Student: The target is a DUF559 domain-containing protein from Rothia nasimurium: MSPYAESPGETLLRLILIDAGLPEPAEQVEVTVSGLRFRLDLAYPNQMVALEFDGEVKYESFGPRQDSEWSERRRESLLQNSGWTVRRYRWVDLMTRRAEIVAEIRYLLNR

The starting minibinder is: SSRRDEIAKLIKEIRDEIKELREEIERAKARGKGGGEIIEAIEEKIKILENMLKYLYRLKRRAQ

Structure prediction before any mutation:
Amino acid sequence: MSPYAESPGETLLRLILIDAGLPEPAEQVEVTVSGLRFRLDLAYPNQMVALEFDGEVKYESFGPRQDSEWSERRRESLLQNSGWTVRRYRWVDLMTRRAEIVAEIRYLLNR
Amino acid sequence: SSRRDEIAKLIKEIRDEIKELREEIERAKARGKGGGEIIEAIEEKIKILENMLKYLYRLKRRAQ
């Protein structure tokens, strides 16, 4: 079974950026940080900007989900310590704050 | 492969999700009491998705 390139939220985020005239981000980017491989939803590797879509069912259980939350914090810390800027967006952000998202990412790409 | 095709595929996926959510509302109504908060939460999600469809239809038109 071949993997999906991205979820509907990731597709919407990418389309918003393209519609605003920003460069098309790379999809499903693999990076190695401290010997560990991570997969980024969308990224601008040259600027080390990672963009992630946070779905509506982020925390479903305390047991396995608690471990997932700690893994996500560790992942983000490792990425940030290596120079990546990580930005996370939800459905409501994509629907109500598109101009702000575009402005933020444009700033990050030109800093 | 075209930008319009990508938008159309996303529109279809979102319309399918709305259809599933509406079916869930009907099932919750059939179960009777205790469903009001669940139904309201699902209706809020549908509103968000419907607003997303409006944006996507505009985006599809500009892709022409």

Tutor: Every structure and binding outcome here is a prediction from modelling, with nothing measured.

Student: Is the predicted effect of N51S on affinity positive, negative or null?

Tutor: Null. Both side chains only graze target M95 from the binder's second helix, so the starting design stays the baseline.

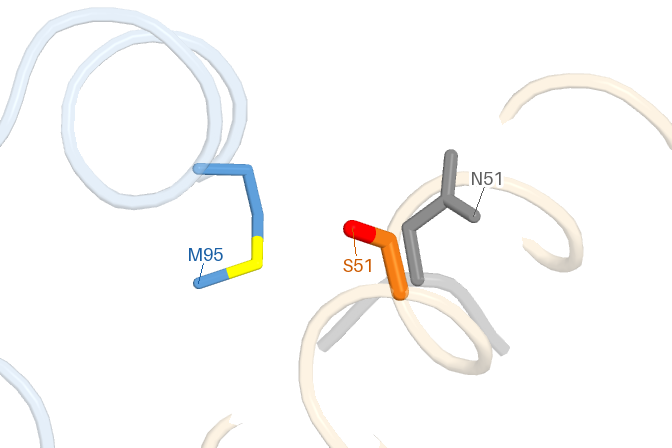
N51S beside target M95, with the old side chain gray, the new one orange and target residues blue. Dashes in these pictures mark polar contacts in a single prediction; the text goes by what most predictions agree on, which may be fewer bonds.

Student: Does L59K bring stronger predicted binding than the baseline?

Tutor: No, it weakens. This second-helix site rests against target D19, and lysine adds a salt bridge. But the binder shifts, gaining contacts with target W91, Y59 and F62 while losing others with L12, L15 and I16, apparently a poor trade.

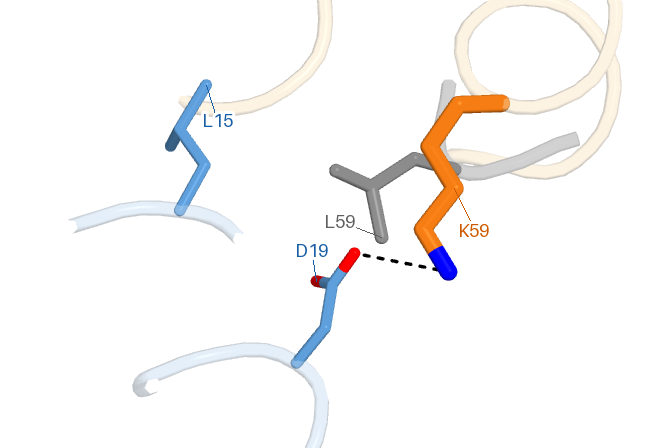
L59K with target L15 and D19.

Student: Can L10M, in the first helix, be regarded as beneficial?

Tutor: No, it is predicted to be detrimental. Both residues pack against target P8, T11 and L12, so the contacts don't explain the loss.

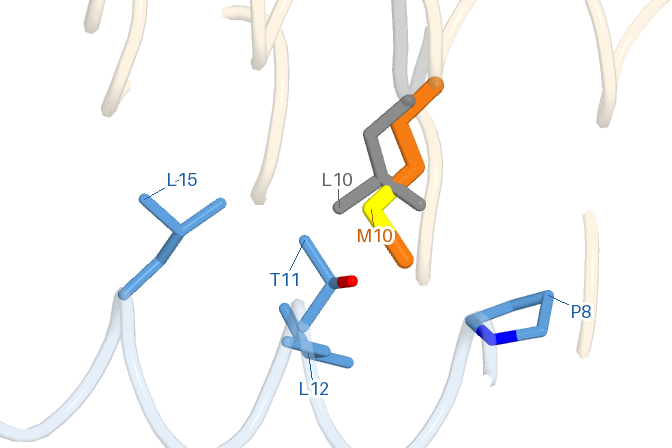
L10M with target P8, T11, L12 and L15.

Student: Does the design with E6G and I48W show enhanced affinity?

Tutor: No, predicted affinity is greatly diminished, with no reliable pose. Glycine gives up a salt bridge to target R14, and tryptophan may crowd M95, where isoleucine fitted. Either could be responsible.

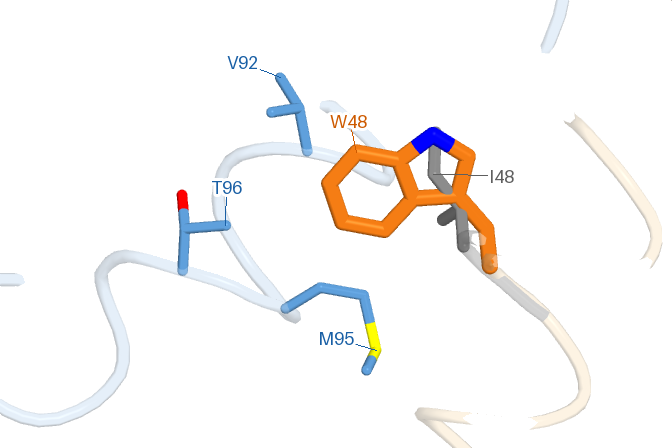
I48W with target V92, M95 and T96.

Student: How does K45I affect the bound state?

Tutor: The modelled complex is destabilised and its pose uncertain. The second-helix lysine lies against target E56 and pairs with its charge, which isoleucine cannot do.

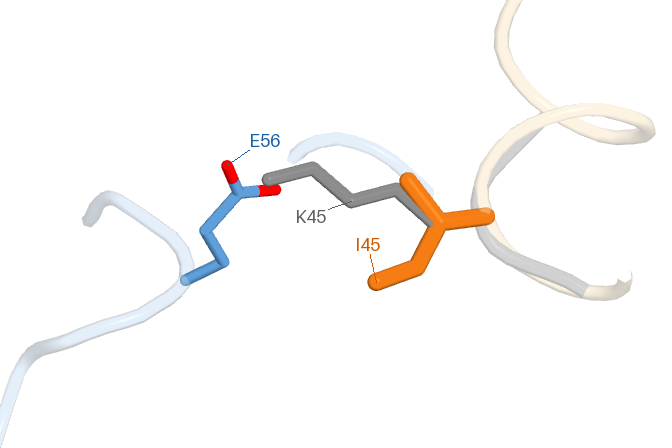
K45I near target E56, with the variant laid onto the earlier pose.

Student: Is the effect of Y55Q positive, negative or null?

Tutor: Strongly negative in the prediction, with no convincing pose. The second-helix tyrosine covers target L12, I16 and R98, and a smaller, polar glutamine probably cannot replace its ring.

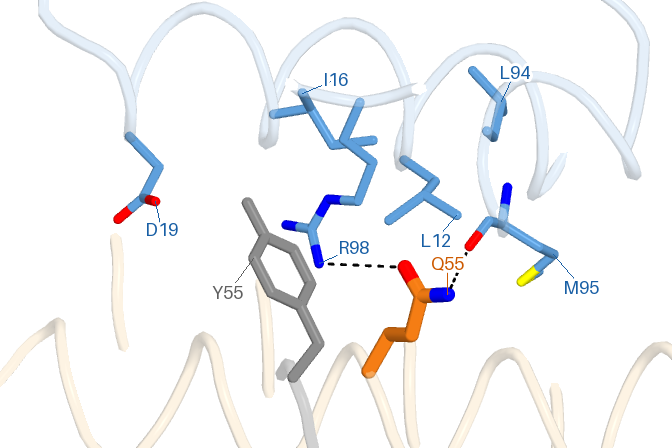
Y55Q with target L12, I16, D19, L94, M95 and R98.

Student: Do L10N and R62T together strengthen binding?

Tutor: No, predicted binding weakens. Asparagine hydrogen-bonds to the backbone of target P8 and touches T11 and L15, but leaves L12. Threonine drops the salt bridge to target D19. New contacts elsewhere apparently fail to compensate.

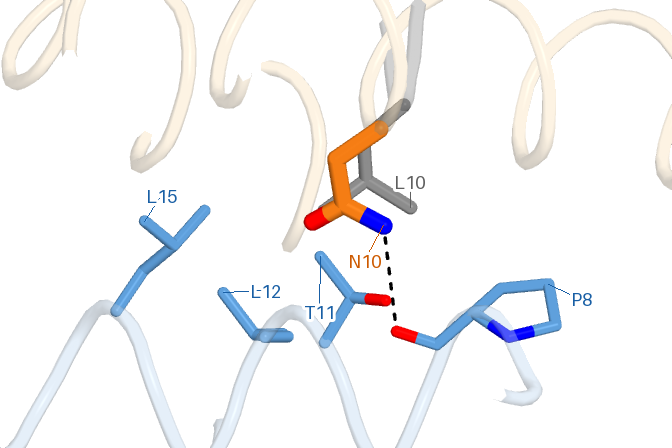
L10N with target P8, T11, L12 and L15.

Student: Are E6P and I7W beneficial?

Tutor: No, they are predicted to be very detrimental, leaving the placement unresolved. Proline removes the bridge to target R14 and may distort the first helix, while tryptophan adds bulk where isoleucine met target L15. Their effects can't be separated.

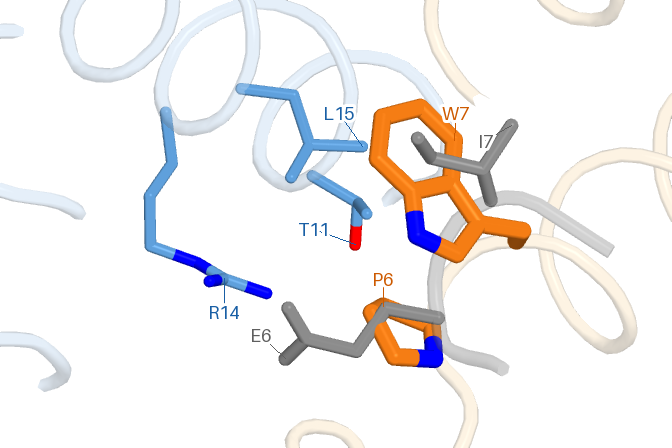
E6P and I7W with target T11, R14 and L15.

Student: Does combining I48K and R58E enhance affinity?

Tutor: No, predicted affinity is comparable. Lysine still packs against target M95, presumably through its hydrocarbon stem. Glutamate removes a like charge near target R98 but finds no lasting partner. The baseline stands.

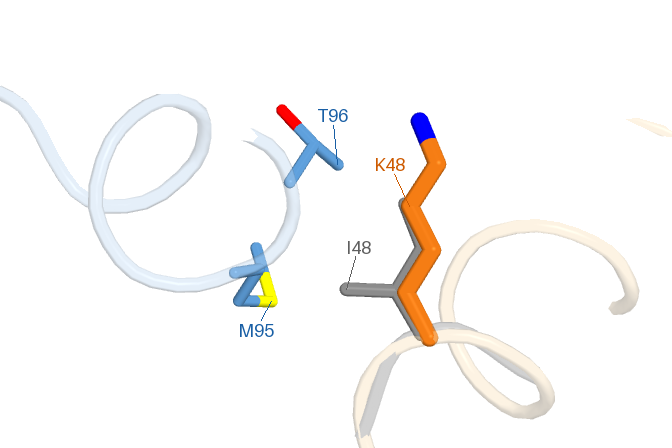
I48K with target M95 and T96, with the old binder laid onto the new pose.

Student: What do I14T, A41F and L49R do to the bound state?

Tutor: They stabilise it in the model, and this becomes the baseline. None of the old residues has a steady target contact, nor does T14. On the second helix, though, F41 now packs against target K58 and Y59, and R49 bridges to E56. Binder E37 and I38 also reach target Y59. Engaging this loop plausibly helps, though no swap earns the credit alone.

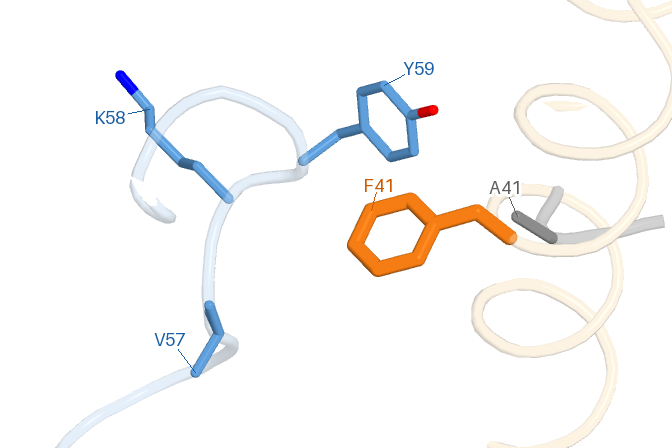
A41F with target V57, K58 and Y59.

Student: Is R49W positive, negative or null for affinity?

Tutor: Positive, by prediction, so it joins the baseline. The bridge to target E56 gives way to packing against W91 and M95, and binder I48 also meets M95. Covering this nonpolar patch with a broad ring seems to outweigh the lost bridge and the contacts that binder I7, E37 and I38 give up.

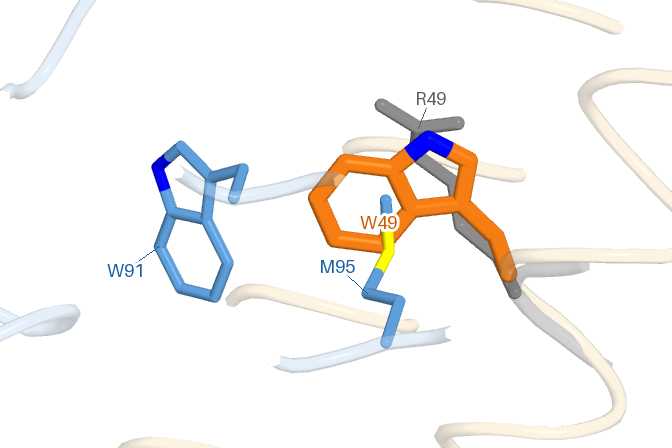
R49W with target W91 and M95, with the old binder laid onto the new pose.

Student: Does L59F bring stronger binding?

Tutor: No, predicted binding is much weaker. Phenylalanine keeps target D19 and adds L15, while binder Y55 gains target L12. These added contacts don't account for the drop.

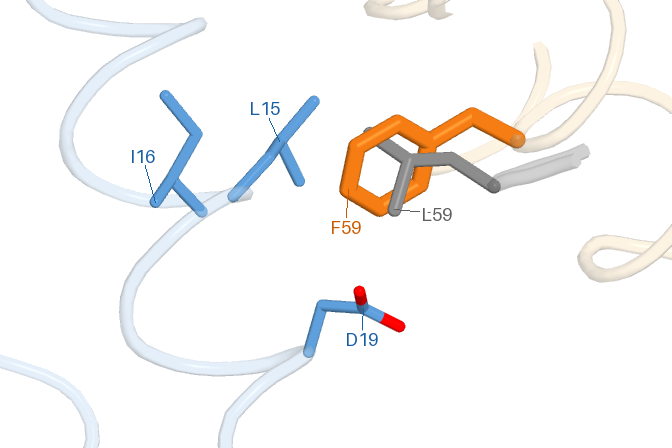
L59F with target L15, I16 and D19.

Student: Can L10I, M52R and Y55K be considered beneficial?

Tutor: No, they are predicted to be highly detrimental, and no dependable pose emerges. Binder L10 sits on target P8 and L12, M52 on L12, W91 and M95, and Y55 on I16 and R98. Putting positive charges on this largely oily surface is a likely problem, though isoleucine may contribute.

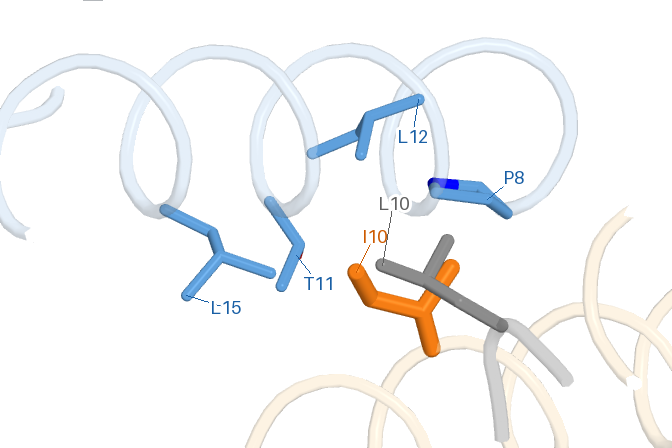
L10I with target P8, T11, L12 and L15.

Student: Does the design with I38E and I48L show enhanced affinity?

Tutor: Yes, predicted affinity is enhanced, and both swaps enter the baseline. Position 38 has no steady contact before or after. Leucine, branching farther from the backbone than isoleucine, reaches target Y59 as well as M95, and binder W49 gains a hydrogen bond to Y59. That suggests a better fit, although E38 may help indirectly.

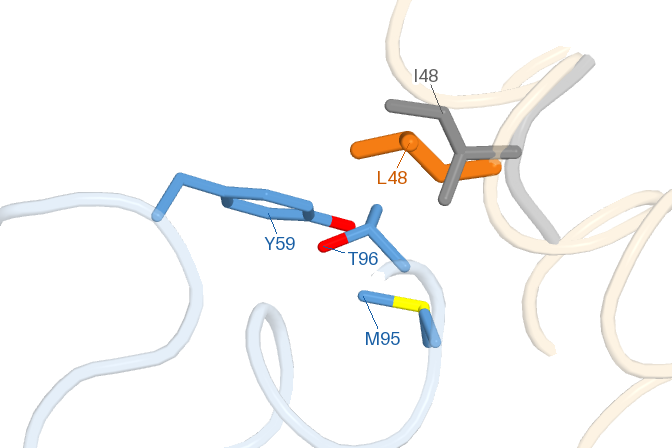
I48L with target Y59, M95 and T96.

Student: How do L10A and Y55L affect the bound state?

Tutor: They greatly destabilise it in the model, leaving no trustworthy pose. Both stay nonpolar but shrink, probably covering less of target P8 and L12 from position 10, and of I16 and R98 from position 55.

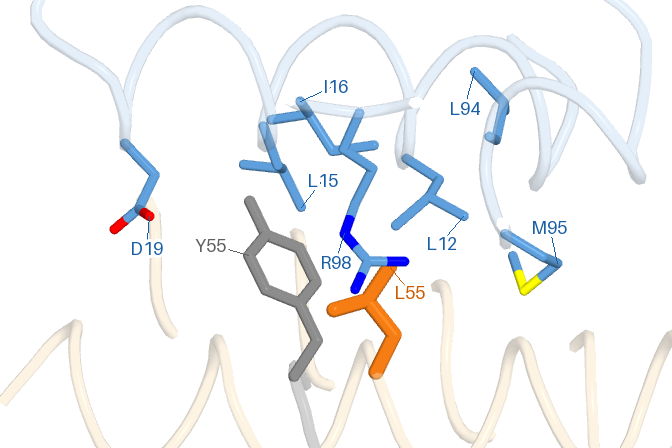
Y55L with target L12, L15, I16, D19, L94, M95 and R98.

Student: Is the combined effect of L48I, W49R and R62K positive, negative or null?

Tutor: Strongly negative, as predicted affinity goes. Isoleucine trades target Y59 for T96. Arginine bridges to target E56 but loses W91 and the hydrogen bond to Y59. Both keep M95. Lysine retains the bridge to target D19 without the packing. Binder E17 and K45 also release target K58 and Y59, so the hold on that loop looks poorer.

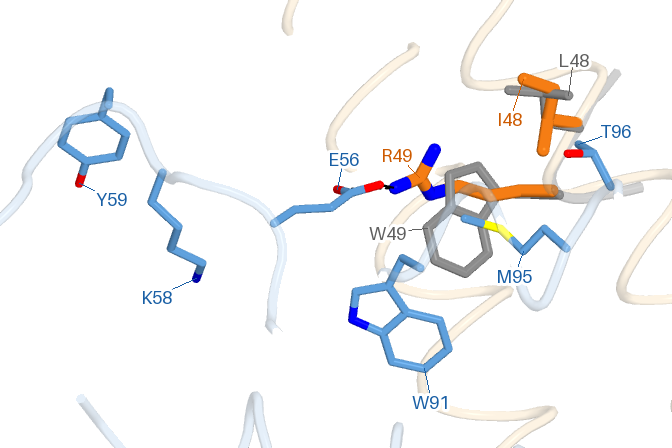
W49R and L48I with target E56, K58, Y59, W91, M95 and T96.

Student: Do E13G, K45E and W49R strengthen binding?

Tutor: No, predicted binding roughly matches the baseline, which stays. G13 loses target P8, E45 loses Y59, and R49 keeps only M95. Binder L48 moves from target Y59 to T96, and E17 loses its bridge to K58. The contacts don't explain why so much loss is tolerated.

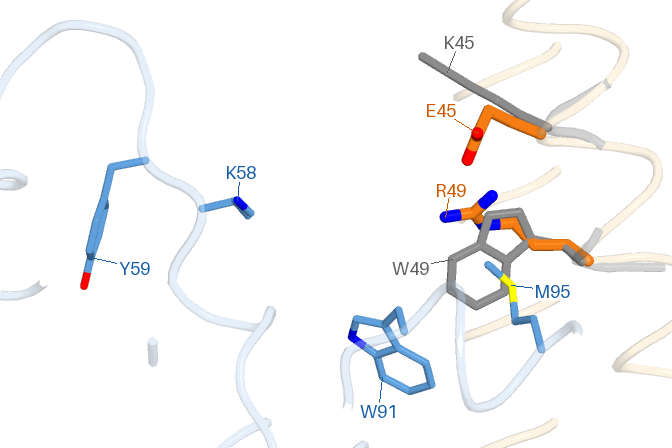
W49R and K45E with target K58, Y59, W91 and M95.

Student: Are E26A, L48I and W49R beneficial?

Tutor: No, they are predicted to be very detrimental. Position 26, in the first helix, has no steady contact either way. I48 merely brushes target W91 and M95, R49 only bridges to E56, and both lose Y59. Since W49R is tolerated in a design that keeps L48, reversing both positions together may be what costs so much.

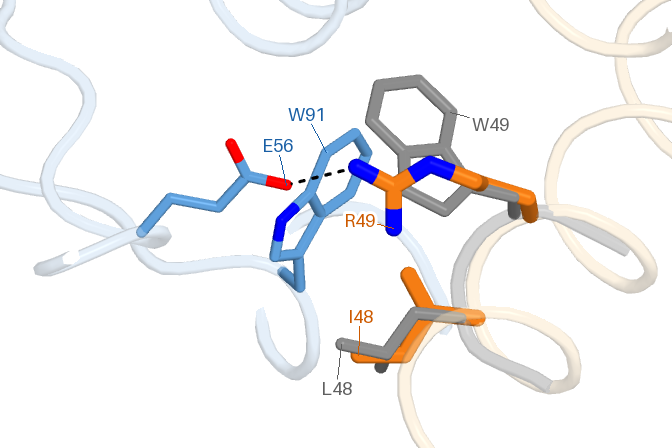
W49R and L48I with target E56 and W91, with the old binder laid onto the new pose.

Student: Do W49R, Y55L and R62K enhance affinity?

Tutor: No, predicted affinity is sharply diminished and the pose is in doubt. The swaps remove the rings against target W91 and I16 and shorten the partner of D19. Blame is uncertain, but every design replacing binder Y55 fares much worse.

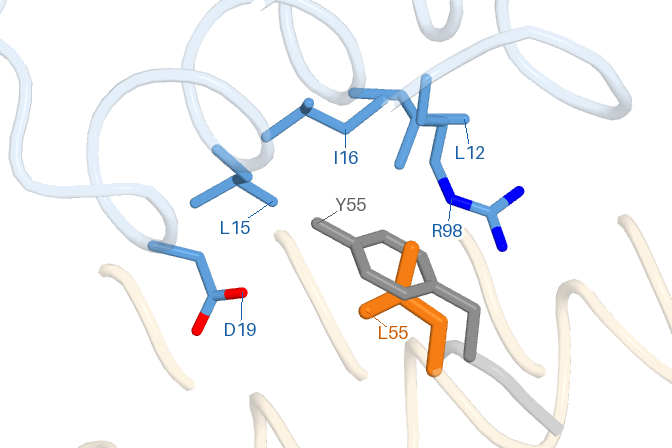
Y55L with target L12, L15, I16, D19 and R98.

Student: Which design is best overall?

Tutor: The one carrying I14T, I38E, A41F, I48L and L49W, with a confidently modelled interface and far better predicted binding than the start: SSRRDEIAKLIKETRDEIKELREEIERAKARGKGGGEEIEFIEEKIKLWENMLKYLYRLKRRAQ

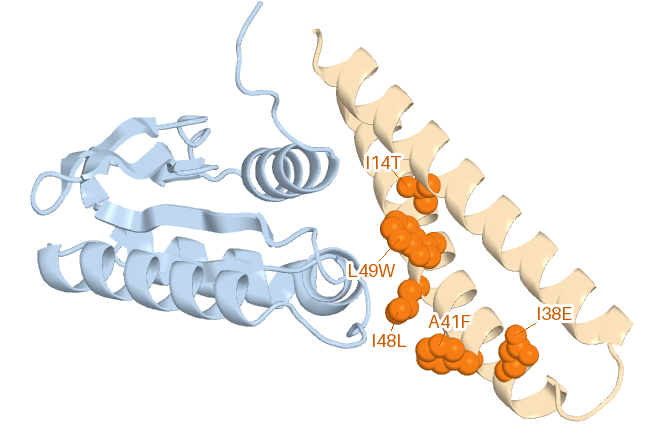
The final complex, with the target pale blue, the binder pale orange and side chains that differ from the start as orange spheres.

Student: What does this target want from a binder?

Tutor: The predictions favor nonpolar cover for target P8, L12, I16, W91 and M95, supplied by binder L10, M52 and the ring of Y55. They favor leucine at 48 and tryptophan at 49, which link target M95 to the Y59 loop, though losing that tryptophan is tolerated in one combination.

Around this core, the best model pairs binder R3 with target E24, E6 with R14, E17 with K58, and R62 with D19, though none of these bridges is tested alone.

The predictions argue against shrinking position 55, putting charge at 52 and 55 together, or replacing the leucines at 10 and 59. An extra salt bridge or contact is no guarantee of a predicted gain, especially if existing packing is lost.